The target was an MmcQ/YjbR family DNA-binding protein from Actinomycetes.

Target sequence: MATEDDARTLALALPETSERPMYGTPAFYVVKKWFARMHEMPGVMVLPLAAEEHKHELVAADPGVFFTTPHYDGYAAVLVRLAEIGHEELGELLAEAWRLRAPRRLQR

Starting nanobody binder, numbered sequentially along the chain: QVQLVETGGGLVQPGGSLKLSCAASGSSLRLYNMGWYRQAPGKQRELVATMFASGLTRSEDSVKGRFTISRDNAKNTVYLQMNSLKPEDTAVYYCNAQLFIDPDVEYWGQGTQVTVSS

Predicted structure:
Amino acid sequence: MATEDDARTLALALPETSERPMYGTPAFYVVKKWFARMHEMPGVMVLPLAAEEHKHELVAADPGVFFTTPHYDGYAAVLVRLAEIGHEELGELLAEAWRLRAPRRLQR
Amino acid sequence: QVQLVETGGGLVQPGGSLKLSCAASGSSLRLYNMGWYRQAPGKQRELVATMFASGLTRSEDSVKGRFTISRDNAKNTVYLQMNSLKPEDTAVYYCNAQLFIDPDVEYWGQGTQVTVSS
């Protein structure tokens, strides 16, 4: 199961990424755009998605790992419980979030 | 197009208290992570307290136990209650707002001076 340090390692392995705090919590950027950040709740990561429908699909498929709150209604972002997700699946989600925000020169 | 206006600064003796206000216009504060920063002469601006859009709060170690951030949604205002003030707390205090879904959307207030001196 993943930790914040695992998430950091996986995120920073992606091209042209950096870590900067966002109000004292870790946040990860590709060039100048955030693509992943830790939520103020411990052990929870926020990931952007291509559409809000993808959030509903993820939550429906695995509500132990993925969740949302009323504050996130209408936004294409999902909350992830790091303690409930495996390293491989987390890496795949981080790579997808990275692709959503990365400039086209970094994508094929 | 959020505007932030800080008030409540002033001169206070060591051990005293002040309450700063940050009134927002142009958008609801519930969409923003809000922070109080301070900058003393010759020093870098530093975060002292955060009110996340979710309502969760955090105070930084330098002010933990003495400063409390709060919010009044009806007045669209964030507060900083500062107790047990020390000369080291002398600074200009700034209010900051970052859109919780996109922190590149960020606003600063003009600042309010707090001076702690005998």

All structures and mutation effects described here were inferred from computer predictions rather than measured.

## Trial 1

The binder mutations T50G + F52Y + P103F lowered predicted affinity. They removed a side chain and added a hydroxyl in CDR2, and put an aromatic ring in CDR3. Neither the variant nor the starting design could be placed reliably on the target, so no contact explained the loss. The starting design remained the parent.

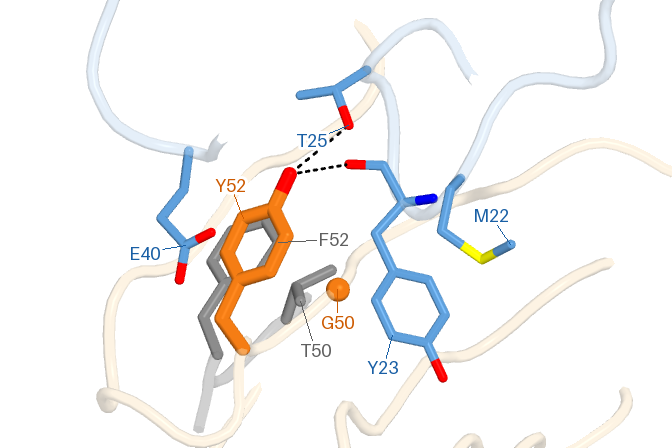
F52Y and T50G near target M22, Y23, T25 and E40, with old side chains gray, new ones orange and target residues blue. Only one of the repeated predictions is pictured each time, with dashes for its possible hydrogen bonds; the text goes by what most predictions agree on, which may be fewer bonds.

## Trial 2

M34L + F52Y + L56I + P103K gave a poorer predicted binder and was discarded. Three mutations were conservative, while P103K exchanged a rigid CDR3 residue for a flexible, charged one. The binding mode stayed uncertain, leaving the cause open.

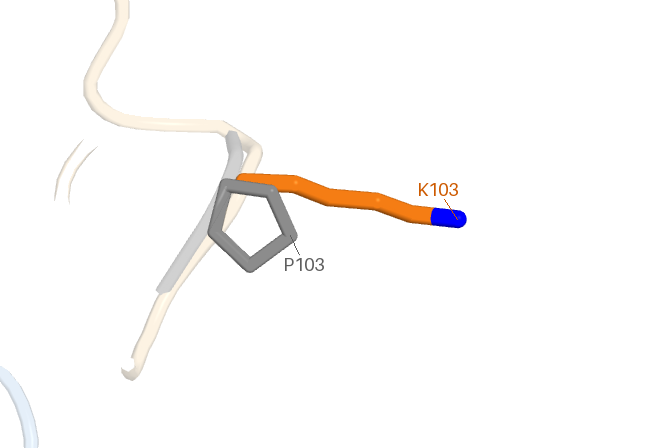
P103K, with the old binder laid onto the new pose and no target residue close enough to draw.

## Trial 3

With R30K + L31Y + L56K + E106Q, predicted affinity fell. The set touched all three CDRs and made the binder more positive, but yielded no dependable interface to interpret. The parent was kept.

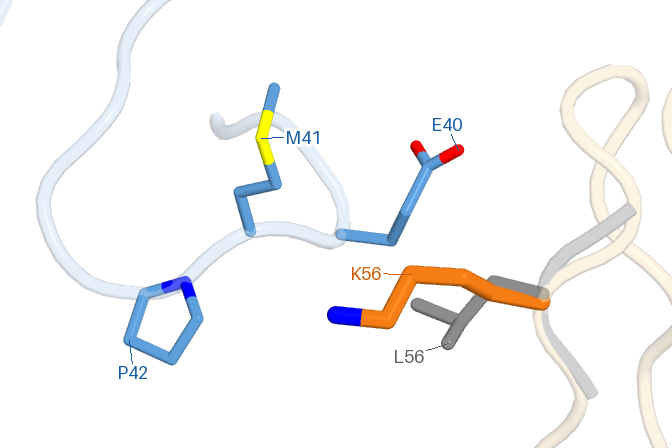
L56K near target E40, M41 and P42.

## Trial 4

P103A alone made a poorer predicted binder and was dropped. Alanine frees the backbone from proline's ring but offers little surface for packing. Although no contacts could be trusted, the result suggested that simply removing this CDR3 proline was not enough.

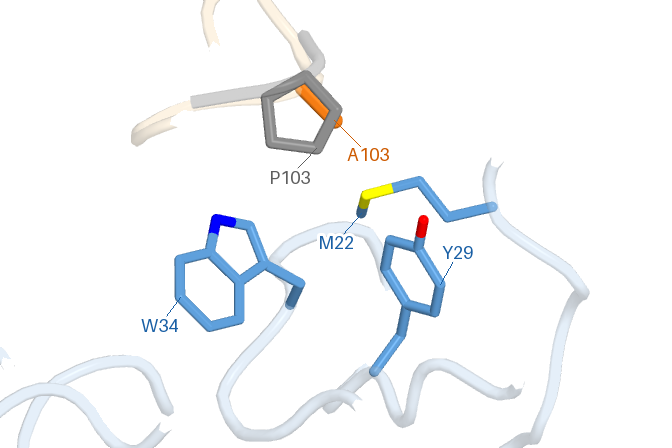
P103A near target M22, Y29 and W34.

## Trial 5

Predicted affinity was lower for G35S + A97G + F100L. The set removed a glycine from CDR1, introduced one in CDR3 and replaced an aromatic ring with an aliphatic side chain. With the binder's position unresolved, the loss went unexplained, and the parent stood.

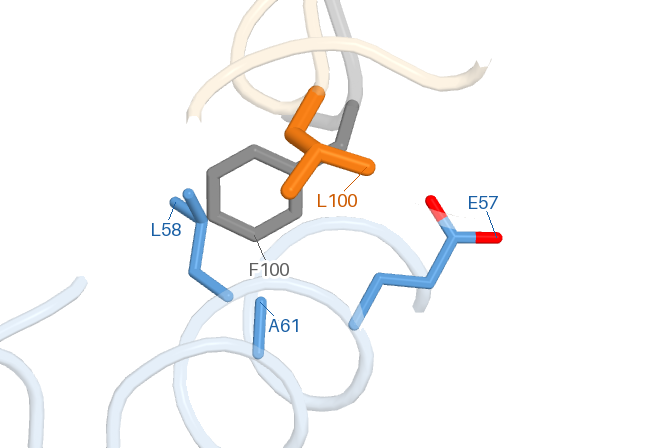
F100L near target E57, L58 and A61, with the old binder laid onto the new pose.

## Trial 6

G35F + L56F + N96E was a poorer predicted binder than the parent and was set aside. It added aromatic bulk to CDR1 and CDR2 and a negative charge at the base of CDR3. The model was too uncertain to show which mattered.

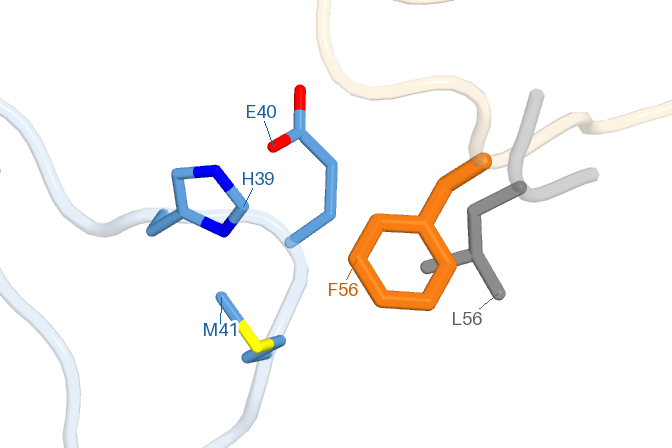
L56F near target H39, E40 and M41.

## Trial 7

L31F + N96R + F100G reduced predicted affinity. CDR1 gained a ring, while CDR3 lost one and acquired a long, positive side chain. No credible binding mode emerged to account for the result, and the starting design stayed in place.

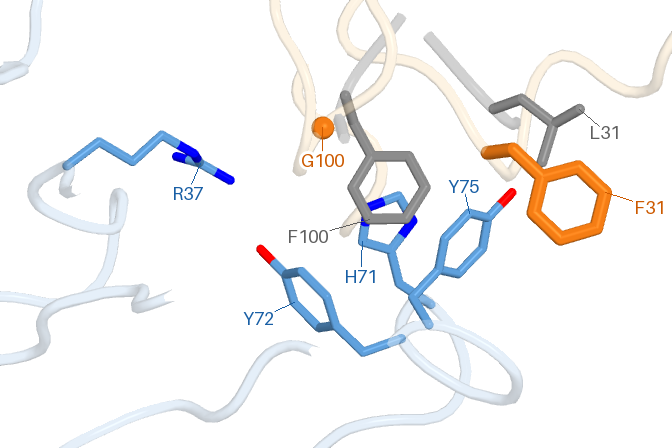
F100G and L31F near target R37, H71, Y72 and Y75.

## Trial 8

L31F + R58P + F100L + D102R left predicted affinity about the same. Contacts could now be assigned: binder F31 lay against target F66, E89 and L93, and binder L100 against target L58. Binder R102 touched target R99 and formed a salt bridge with target E96, while binder P58 had no consistent partner. These chemically plausible pairings brought no clear advantage, so the parent was retained.

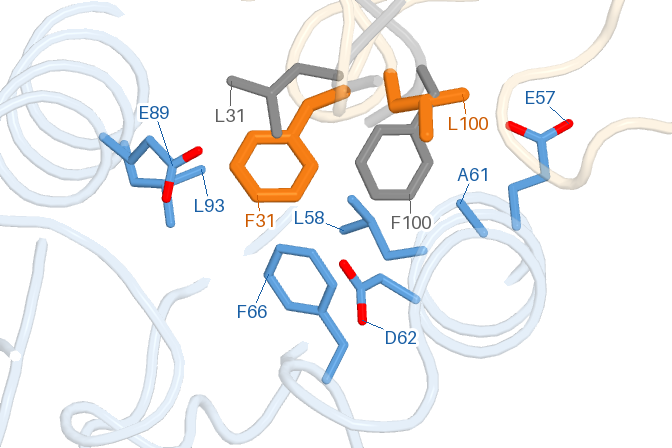
F100L and L31F near target L58, F66, E89 and L93, with the old binder laid onto the new pose.

## Trial 9

L31R + I101V + P103I gave a better predicted binder, which became the parent. Where the starting design had no settled position, CDR3 now rested on a largely aromatic patch. Binder V101 met target Y72 and Y75, and binder I103 met target M22, W34 and R37. Binder R31 made no persistent contact.

Isoleucine's branched hydrocarbon plausibly suited the methionine and tryptophan better than the residues tried earlier at 103. The mutations came together, however, so none could be credited alone.

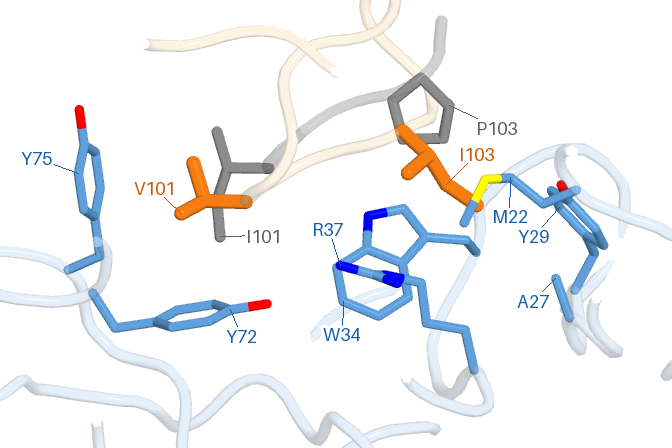
P103I and I101V near target M22, W34, R37, Y72 and Y75.

## Trial 10

Predicted affinity dropped with E106Q, and the parent was kept. Binder E106 in CDR3 had no regular partner, and the neutral glutamine only grazed target M22. Elsewhere, binder R58 lost its hydrogen bond to the backbone of target E40. In this background, the mutation may have shifted the binder without gaining a useful contact in return.

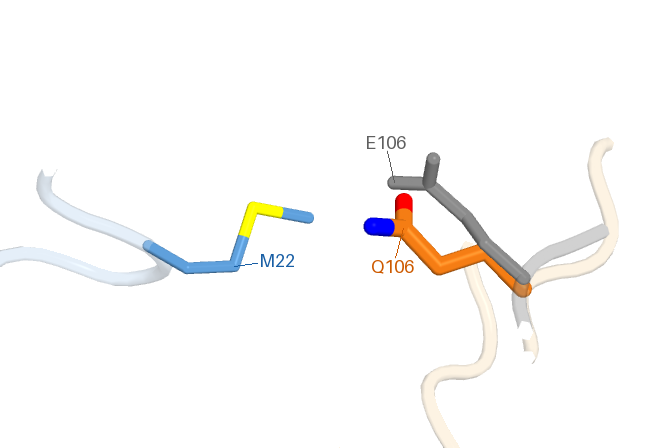
E106Q near target M22.

## Trial 11

N33D + S54M + L56Y + N96F produced a far poorer predicted binder and was rejected. In the parent, binder N33 and N96 had hydrogen-bonded to target Y23, N33 through its backbone. Binder S54 had hydrogen-bonded to target E40, with binder L56 lying against the same glutamate.

The variant could no longer be placed reliably. Methionine and phenylalanine lack the polar groups of the side chains they replaced, so lost hydrogen bonds and added bulk were plausible causes.

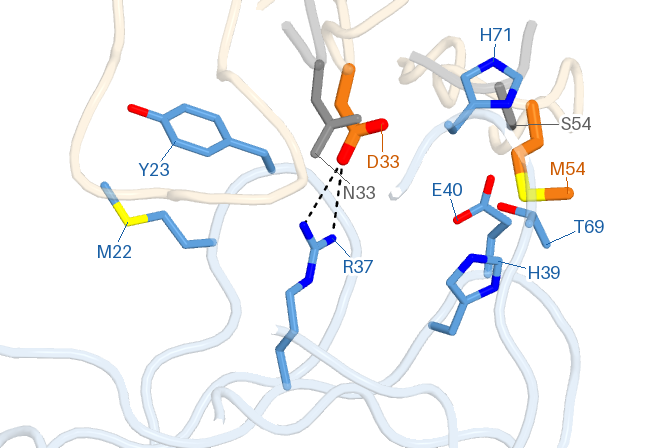
S54M and N33D near target Y23, R37, H39 and E40.

## Trial 12

V101I, which restored the starting residue, raised predicted affinity and was carried forward. Both side chains lay against target Y72 and Y75, and isoleucine's extra carbon probably covered those rings more fully in this loop. This suggested that the gain in trial 9 had come from L31R, P103I or both.

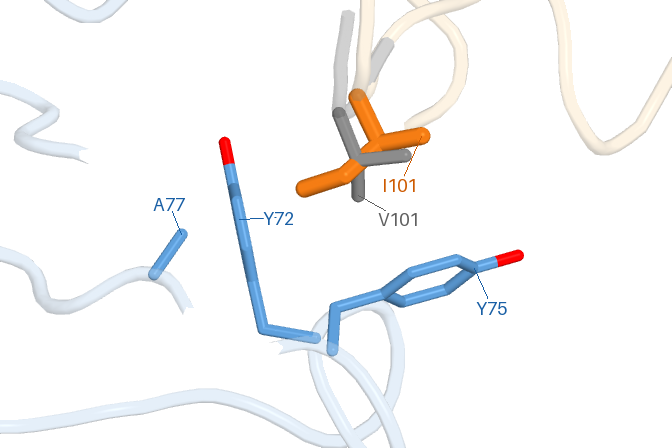
V101I near target Y72, Y75 and A77.

## Trial 13

For F52S + F100Q + D102P + D104S, predicted affinity was much lower, and the parent stood. Binder F52 had contacted target Y23 and E40. Binder F100 had rested on target H71, Y72 and Y75 while its backbone hydrogen-bonded to target R37. Binder D102 had hydrogen-bonded to target W34, and binder D104 to that residue's backbone.

The variant had no well-defined interface. Removing aromatic surface and both carboxylates at once may have weakened several anchors, but their separate importance was not resolved.

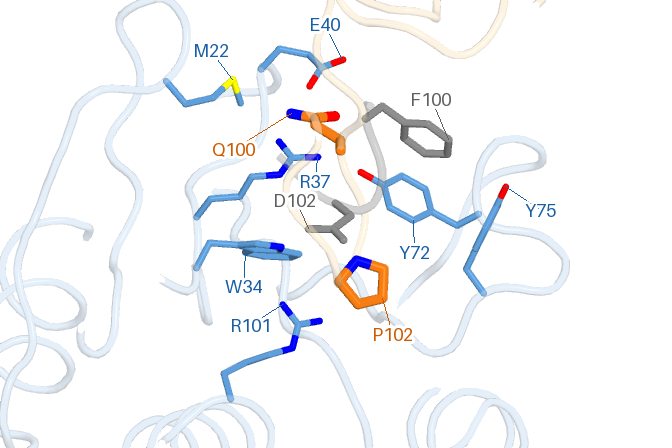
F100Q and D102P near target W34, R37, Y72 and Y75, with the variant laid onto the earlier design's pose.

## Trial 14

N96S + Q98A + F100P + I101V was a better predicted binder and replaced the parent. Binder S96 kept a side-chain hydrogen bond to target Y23 but lost the backbone bond that N96 had made. Binder Q98 had touched target M22 and Y23. A98 touched only the tyrosine, and the backbones of binder A97 and A98 now hydrogen-bonded to it.

Binder P100 preserved the backbone bond to target R37 and the contact with Y72, but gave up H71 and Y75. Binder V101 still met both tyrosines. Binder E106 gained contact with target M22, while binder F52 lost Y23.

Smaller side chains may have opened the CDR3 backbone to target Y23, with proline stiffening the loop. Since isoleucine had been favored in trial 12, I101V may have been a cost that the other mutations outweighed.

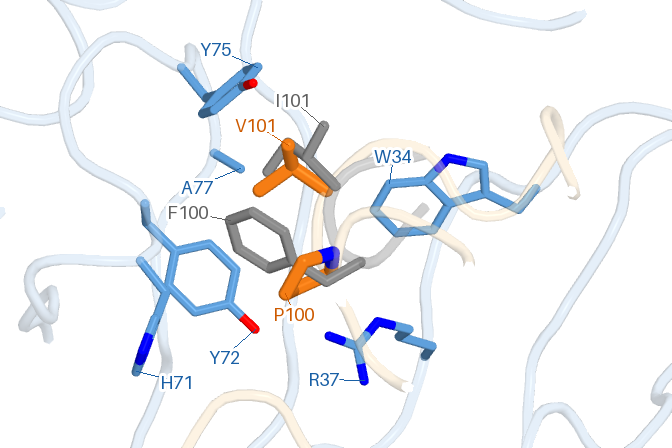
F100P and I101V near target R37, H71, Y72 and Y75.

## Trial 15

A98V made little difference to predicted affinity and was not adopted. Valine still touched target Y23, but the hydrogen bond from the binder backbone at 98 disappeared. Extra nonpolar surface may have offset that loss.

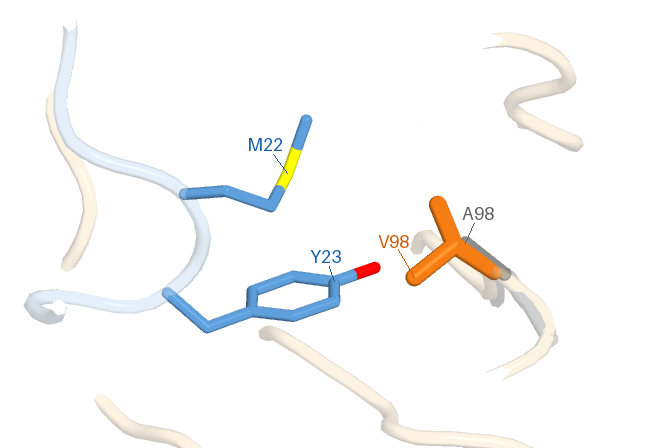
A98V near target M22 and Y23.

## Trial 16

R31P + F52Y + V101I + D104L lowered predicted affinity sharply, leaving the parent unchanged. In that parent, binder R31 hydrogen-bonded to target Y75, F52 contacted target T25 and E40, and V101 met target Y72 and Y75. Binder D104 lay against target K33 and W34 and hydrogen-bonded to the W34 backbone.

No trustworthy complex remained. Neither proline nor leucine could reproduce those side-chain hydrogen bonds. D104 had also been replaced in trial 13, which hinted at its importance without isolating it.

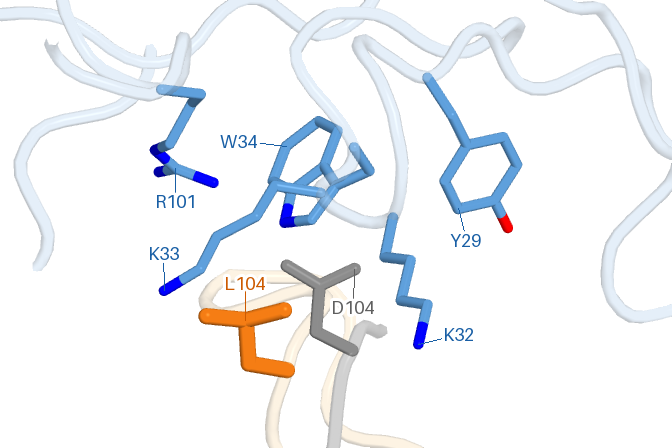
D104L near target Y29, K33 and W34, with the variant laid onto the earlier design's pose.

## Trial 17

N33Y + V105D + E106Q yielded a better predicted binder and was kept. Binder N33 in CDR1 had touched only target Y23. The longer tyrosine retained that contact and hydrogen-bonded to target R37 and E40, as its hydroxyl can both accept and donate. Binder Q106 kept the contact with target M22 and added a hydrogen bond to Y23. Position 105 had no lasting contact before or after.

Binder T50 gained a hydrogen bond to the backbone of target Y23, and binder S96 and I103 came against that residue, while binder D104 lost target K33. Closer enclosure of Y23 was a plausible reason for the gain, though no mutation was isolated. E106Q had been unfavorable alone in trial 10, so its effect may have depended on its neighbors.

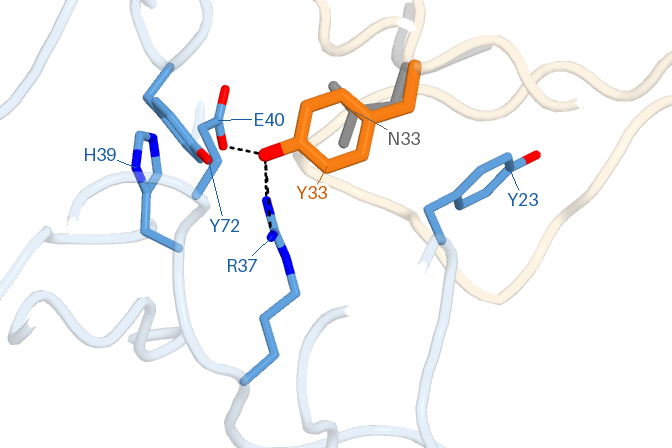
N33Y near target Y23, R37, H39, E40 and Y72.

## The resulting design

The best design came from trial 17 and carried L31R + N33Y + N96S + Q98A + F100P + I101V + P103I + V105D + E106Q. It was a far better predicted binder than the starting design, with a confidently modelled interface.

Final sequence: QVQLVETGGGLVQPGGSLKLSCAASGSSLRRYYMGWYRQAPGKQRELVATMFASGLTRSEDSVKGRFTISRDNAKNTVYLQMNSLKPEDTAVYYCSAALPVDIDDQYWGQGTQVTVSS

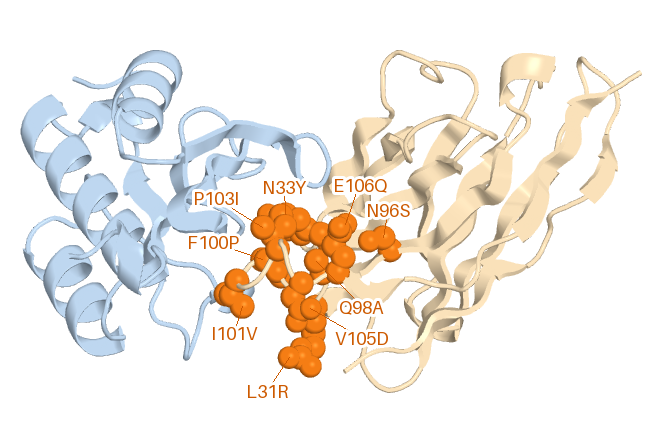
The whole final complex, with the target pale blue, the binder pale orange and side chains that differ from the start as orange spheres.

## What the predictions favored

The predictions favored enclosing target Y23, which sat in a loop. Binder Y33, L47 and I103 supplied packing, while T50, Q106, a small polar residue at 96 and the backbone at 98 supplied hydrogen bonds. Alanine and valine served about equally at 98.

Target Y72 and Y75 suited a branched aliphatic residue at binder 101, with isoleucine preferred in the only direct comparison. Target M22 and W34 suited a similar side chain at binder 103, with aspartate at 104 bonding to the W34 backbone. Target R37 paired with binder Y33 and the backbone of P100. Target E40 took hydroxyl groups from binder Y33 and S54, flanked by nonpolar F52 and L56.

The predictions argued against alanine at binder 103 and against neutralizing 106 on its own, each in the background tested. They also disfavored sets that put bulky residues at 54, 56 and 96 or replaced F52 and D104 together, although those warnings applied to combinations rather than to single mutations.